How does a small helical protein get a grip on a patch that is part charge, part ring and part bare backbone? Our site puts a glutamate and a pair of arginines on a helix, runs through a histidine into a glycine-containing loop, and has aromatic side chains nearby. It belongs to a VRR-NUC domain-containing protein from a Candidatus Kaiserbacteria bacterium. Every structure and binding effect you'll meet here is computed, and none is measured.

Here is the target: MHRAARRDKNEAEIIEALRRHGYSVDQVDSDGTPDLLVGFAGINLLMEVKSKSGKLTKPQVKWHEHWGGQKAIIRSVDEALNVAEGYFNA

And here is the starting binder, 92 residues long: MLSLREAAARYVEIYREIKEELKGGSAVEQRLRRAAENLIEELEGAESEEEFRELFAFIKNAAKMYEKAAKKNPRLKELLKKVAEVDKKAAQ

Here is the predicted structure of the unmutated complex.
Amino acid sequence: MHRAARRDKNEAEIIEALRRHGYSVDQVDSDGTPDLLVGFAGINLLMEVKSKSGKLTKPQVKWHEHWGGQKAIIRSVDEALNVAEGYFNA
Amino acid sequence: MLSLREAAARYVEIYREIKEELKGGSAVEQRLRRAAENLIEELEGAESEEEFRELFAFIKNAAKMYEKAAKKNPRLKELLKKVAEVDKKAAQ
Repeated sequence: MHRAARRDKNEAEIIEALRRHGYSVDQVDSDGTPDLLVGFAGINLLMEVKSKSGKLTKPQVKWHEHWGGQKAIIRSVDEALNVAEGYFNA
Repeated sequence: MLSLREAAARYVEIYREIKEELKGGSAVEQRLRRAAENLIEELEGAESEEEFRELFAFIKNAAKMYEKAAKKNPRLKELLKKVAEVDKKAAQ
């Protein structure tokens, strides 16, 4: 099954950019959880991908409120790269 | 002047050397090595003119990713100069 074909173009561009900058990236396919698992240097970071105007759904809000690990909400390629660099250089 | 496929082959050749030069380095250098490996795979898989031109645009700006590592590695700096020479010949 080609679940990647159901994701929007914004997510595909973000995955491509992260991989091109050397990050490990997998897609997560679970309701309410962030879209991307991003790895580098022993750290896992979950990224919720939203369009410029997109809002978290109720399940996403609930997940983000209770998740105690490393996470971010990102809306663009530049933001994804900046967030990743911040976590891995901090 | 190079065709799209000739430029891609030259980039792959140079980036394979970049990948080997970063072997065994710091965490940042390991990320850069993975970036080089991923770029090689994309270049080898590209088929359309649009794919090649998009990749070449990325490569043209990728030097900044390697800048700090190149300051301490003359061989890497030399390889990045070779990339820039391909950039000039592929821009047509």

The binder presents its second and third helices. From helix 2, R31, R34 and A35 meet the stretch around the target's H21 and G22, while N38 and E42 reach its R19 and R20. From helix 3, E54 and F58 meet the target's R20, and M65 rests on its H21. Each step alters the running best, initially this design, and is compared with it.

We begin with R31K plus N38M, a variant predicted to bind the target worse. The binder's R31 donates a hydrogen bond to the backbone of the target's H21 and lies against G22, Y23 and F40, while N38 bonds to the backbone of R19. Lysine is shorter than arginine, and methionine has no side-chain donor, so both bonds may suffer. The variant has no reliable docked arrangement, and we can't divide the blame.

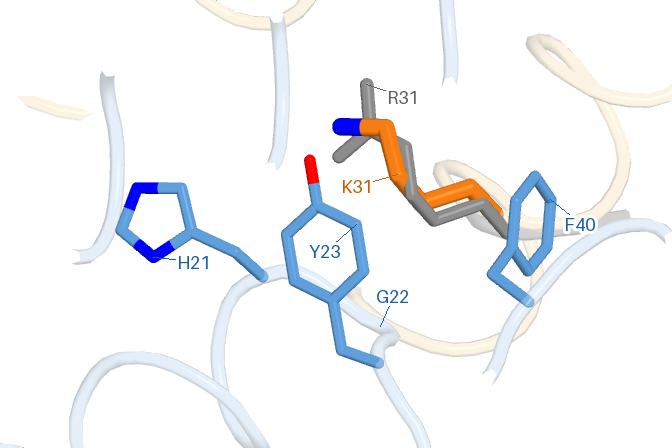
R31K beside the target's H21, G22, Y23 and F40, with the old side chain gray, the new one orange and target residues blue. Here and below, any dashes link polar atoms that lie close in one sampled model; the text follows the consensus of the predictions, so the two can differ.

For F58E, we'd expect binding to be far weaker than the running best's. The binder's F58 lies against the target's R20, and with glutamate there the model finds no convincing complex. An acid beside an arginine sounds attractive, but the broad face of the ring probably offers more.

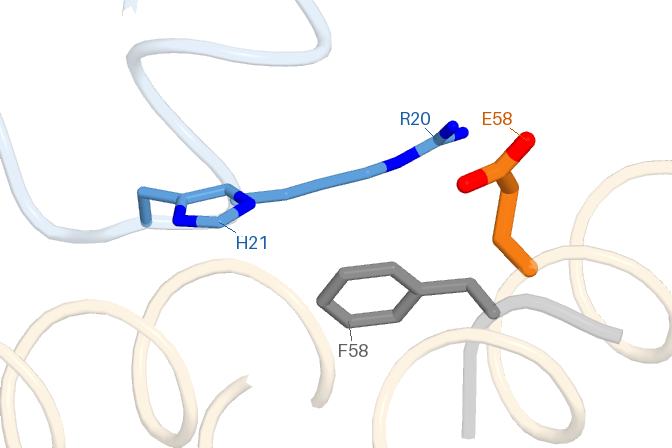
F58E with the target's R20 and H21.

As for E42F, the binder ends up binding far worse in the prediction. E42 both touches the target's R20 and forms a salt bridge with it, although it sits near the like-charged E16. Phenylalanine removes that repulsion along with the bridge, and the docking becomes uncertain, which suggests the bridge is worth its price.

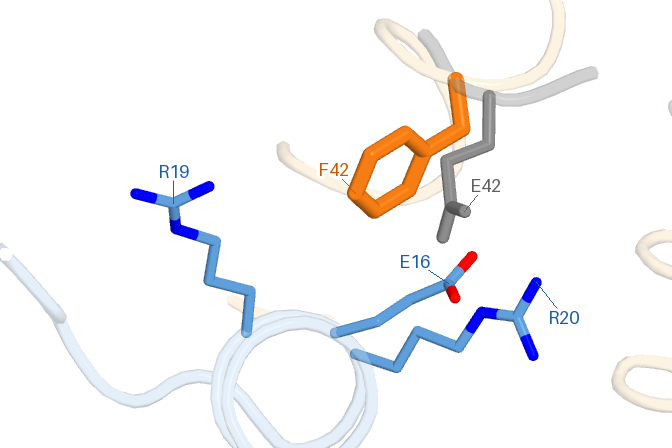
E42F near the target's E16, R19 and R20.

The next step pairs R34K with E42K, and the computed call is binding greatly weakened. The binder's R34 rests on the target's G22, and lysine keeps its charge but changes its shape. At 42, the salt bridge gives way to a positive charge that could repel R20. No dependable placement emerges, and either swap could contribute.

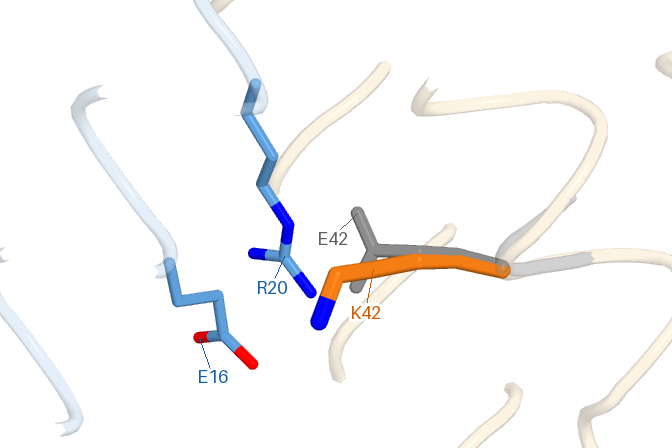
E42K with the target's E16 and R20, the variant overlaid on the earlier design's pose.

So here's the deal with A35Y: it is predicted to bind far worse. The binder's A35 puts just a methyl group against the target's H21. With tyrosine the partners have no clear fit, plausibly because the ring needs room that isn't there.

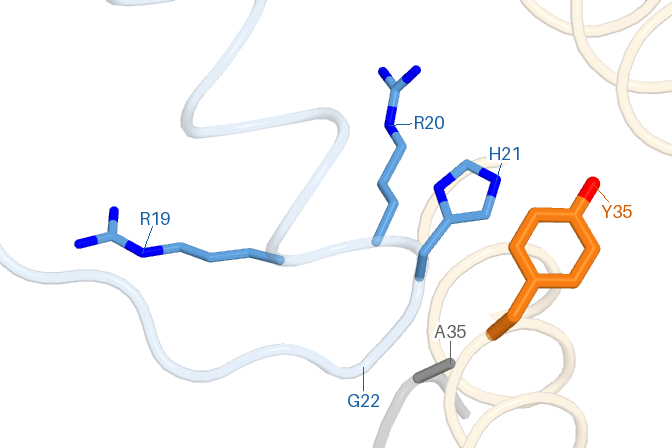
A35Y among the target's R19, R20, H21 and G22.

Now look at R34L, where the prediction is reduced binding. Leucine is branched and uncharged, and may be too short to cover the target's G22 as arginine does. The modelled docking is too uncertain to show what it touches instead.

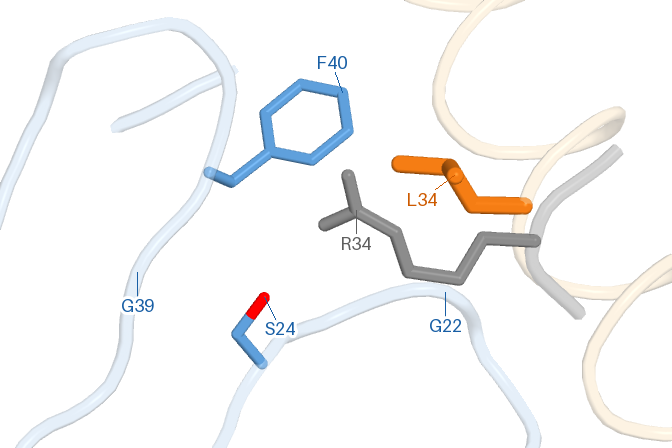
R34L by the target's G22, S24, G39 and F40.

The variant combining V28L and F58D binds the target far worse in the model, with no trustworthy arrangement. The binder's V28 only grazes the target's F40, while aspartate at 58 takes the ring away from R20. The earlier glutamate result makes 58 the natural suspect, though this pair can't prove it.

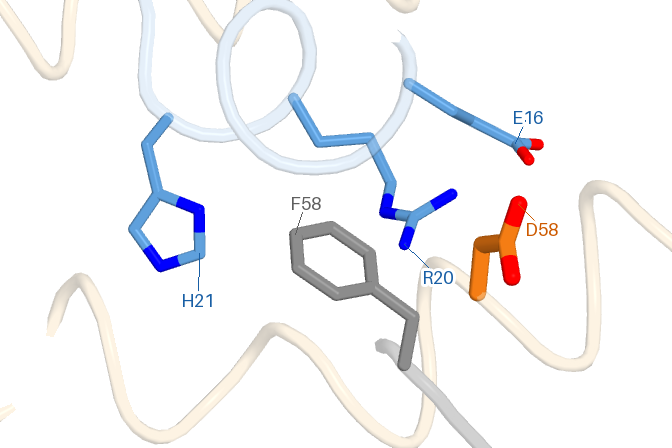
F58D near the target's E16, R20 and H21.

With F58L, we'd expect much weaker binding than the running best's, and the complex is again poorly defined. Leucine keeps the position hydrophobic, so greasiness alone seems insufficient. The target's R20 apparently prefers an aromatic partner, as arginines often do.

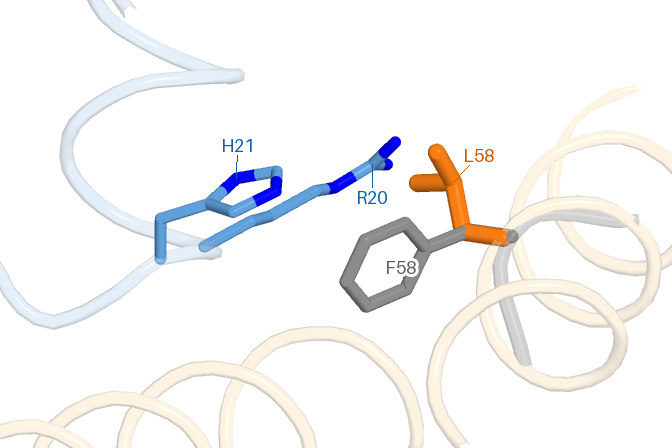
F58L with the target's R20 and H21, the variant superimposed on the earlier design's pose.

Turning to A35Q, the binder's predicted binding ends up far worse, and no firm placement appears. Glutamine is flexible and polar, quite unlike tyrosine, but both outsize alanine. That points to tight space against the target's H21.

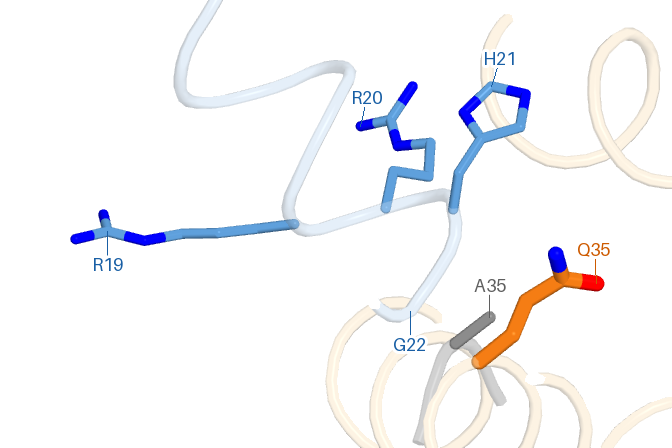
A35Q amid the target's R19, R20, H21 and G22.

For the swap E42M, the call is a large drop in predicted binding. Methionine could still lie along the target's R20, but it cannot make the salt bridge, and the docking is unresolved. Glutamate's charge looks like the important ingredient.

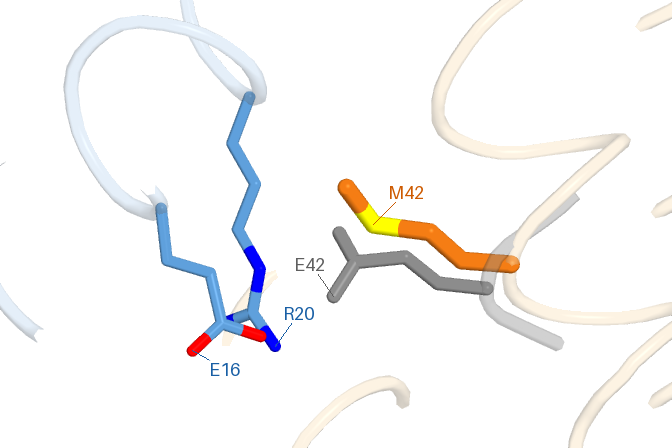
E42M beside the target's E16 and R20.

Here's the story with A27I plus R31K: the variant is expected to bind about the same. The binder's A27 only brushes the target's F40 and A41, whereas isoleucine settles against F40. K31 keeps the contacts with G22, Y23 and F40, and trades the hydrogen bond to H21's backbone for one to Y23. A gain at 27 might offset a loss at 31, or both might be neutral. We keep the starting design.

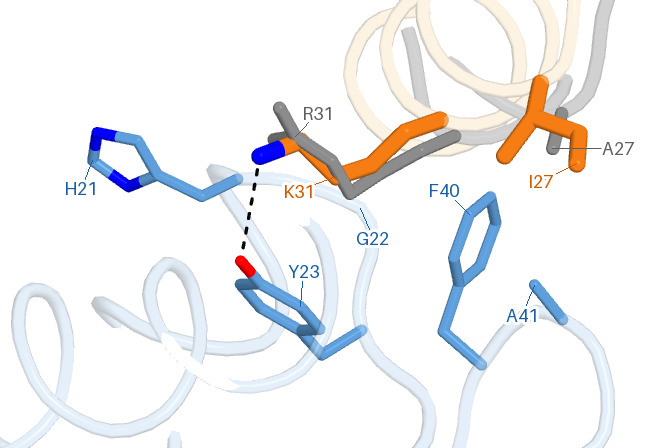
R31K and A27I with the target's H21, G22, Y23, F40 and A41.

Consider R31Y, which is predicted to reduce binding sharply. The model can't place this variant with confidence. A rigid ring probably can't follow the target's G22, Y23 and F40 and still reach a hydrogen-bond partner, as arginine does and as lysine managed alongside I27.

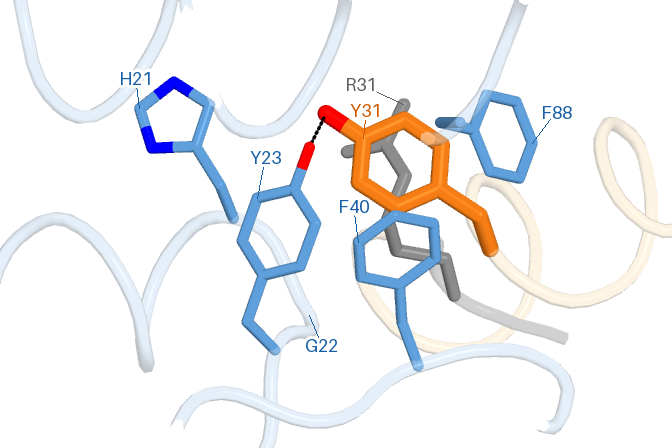
R31Y near the target's H21, G22, Y23, F40 and F88.

The V28L and N38Q variant is predicted to bind the target better. The binder's Q38 gives up asparagine's hydrogen bond to the backbone of the target's R19 and lies against both R19 and R20, perhaps thanks to its extra methylene. L28 has no persistent contact with the target, but the binder's unchanged Q30 now meets F40. Neither swap is tested alone, so the credit stays with the pair, and both enter the new running best.

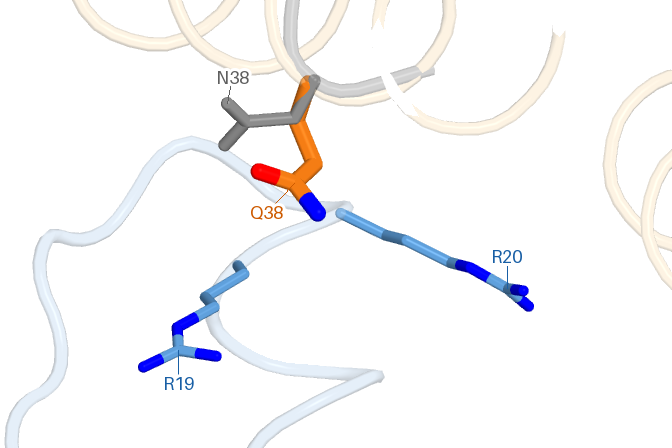
N38Q with the target's R19 and R20.

For E42P, we'd expect binding far below that of this new running best. Proline removes the salt bridge to the target's R20 and may also distort helix 2. As with the other replacements here, no credible complex results.

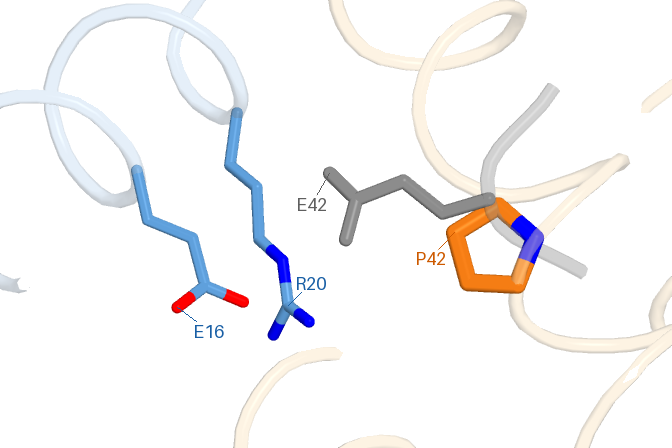
E42P by the target's E16 and R20.

As for E54N, the binder ends up with better predicted binding. E54, like E42, forms a salt bridge with the target's R20 while sitting close to E16. Asparagine keeps a hydrogen bond to R20 and drops the negative charge. Presumably, with E42 already pairing with that arginine, relief from E16 outweighs the lost bridge. N54 is carried forward.

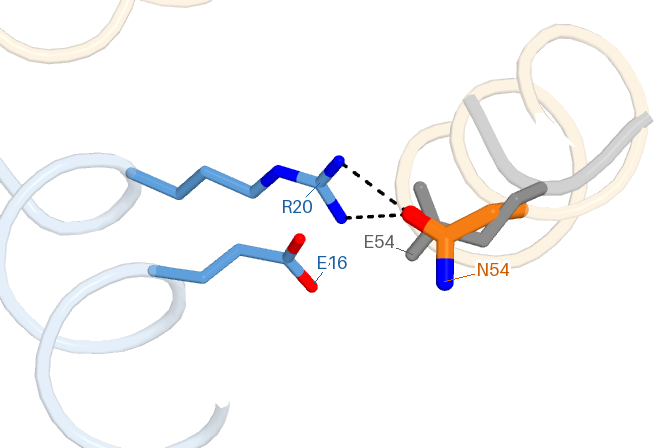
E54N beside the target's E16 and R20.

Then comes A27L, and the computed call is binding improved over the running best. Where alanine hardly reaches the target's F40, leucine nestles against F40 and A90. The binder's R31 also gains contact with A90 and a hydrogen bond to its backbone. The larger hydrophobic side chain seems to fill out this edge of the interface, and we keep it.

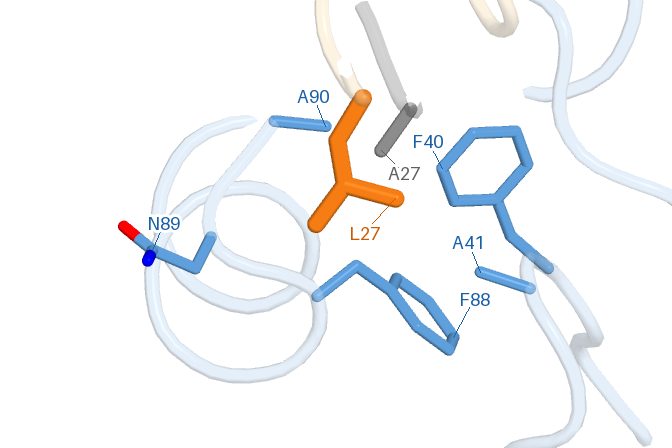
A27L with the target's F40, A41, F88, N89 and A90.

That gives us the best design overall, carrying A27L, V28L, N38Q and E54N. It has a confidently modelled interface and is predicted to bind far better than the start.

Its sequence is: MLSLREAAARYVEIYREIKEELKGGSLLEQRLRRAAEQLIEELEGAESEEEFRNLFAFIKNAAKMYEKAAKKNPRLKELLKKVAEVDKKAAQ

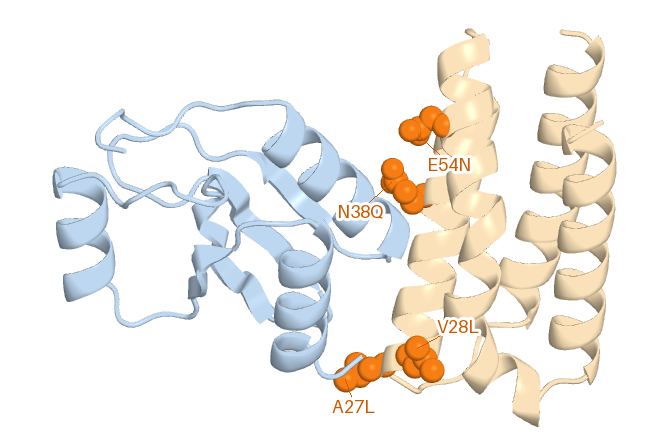
The whole final complex, with the target pale blue, the binder pale orange and the side chains that differ from the start as orange spheres.

So what does this target want? Around its R20, the predictions favor glutamate at binder position 42, an aromatic phenylalanine at 58 and a neutral hydrogen-bonding asparagine at 54. Glutamine suits 38, at least alongside L28. Against the target's H21, they favor a small alanine at 35, with the untested M65 also in contact.

Along the target's loop, they favor arginines at 31 and 34, which in the final model bond to the backbone of H21 and A90, and to S24 and the backbone of G22, respectively. Lysine at 31 is tolerated in company with I27. The target's F40 and A90 welcome leucine at 27, with the binder's Q30 also covering F40.

The predictions argue against bulk at 35, tyrosine at 31, leucine at 34, and losing either the ring at 58 or the acid at 42. And before you keep a second acid at 54 for its salt bridge, look at its neighbor on the target, E16.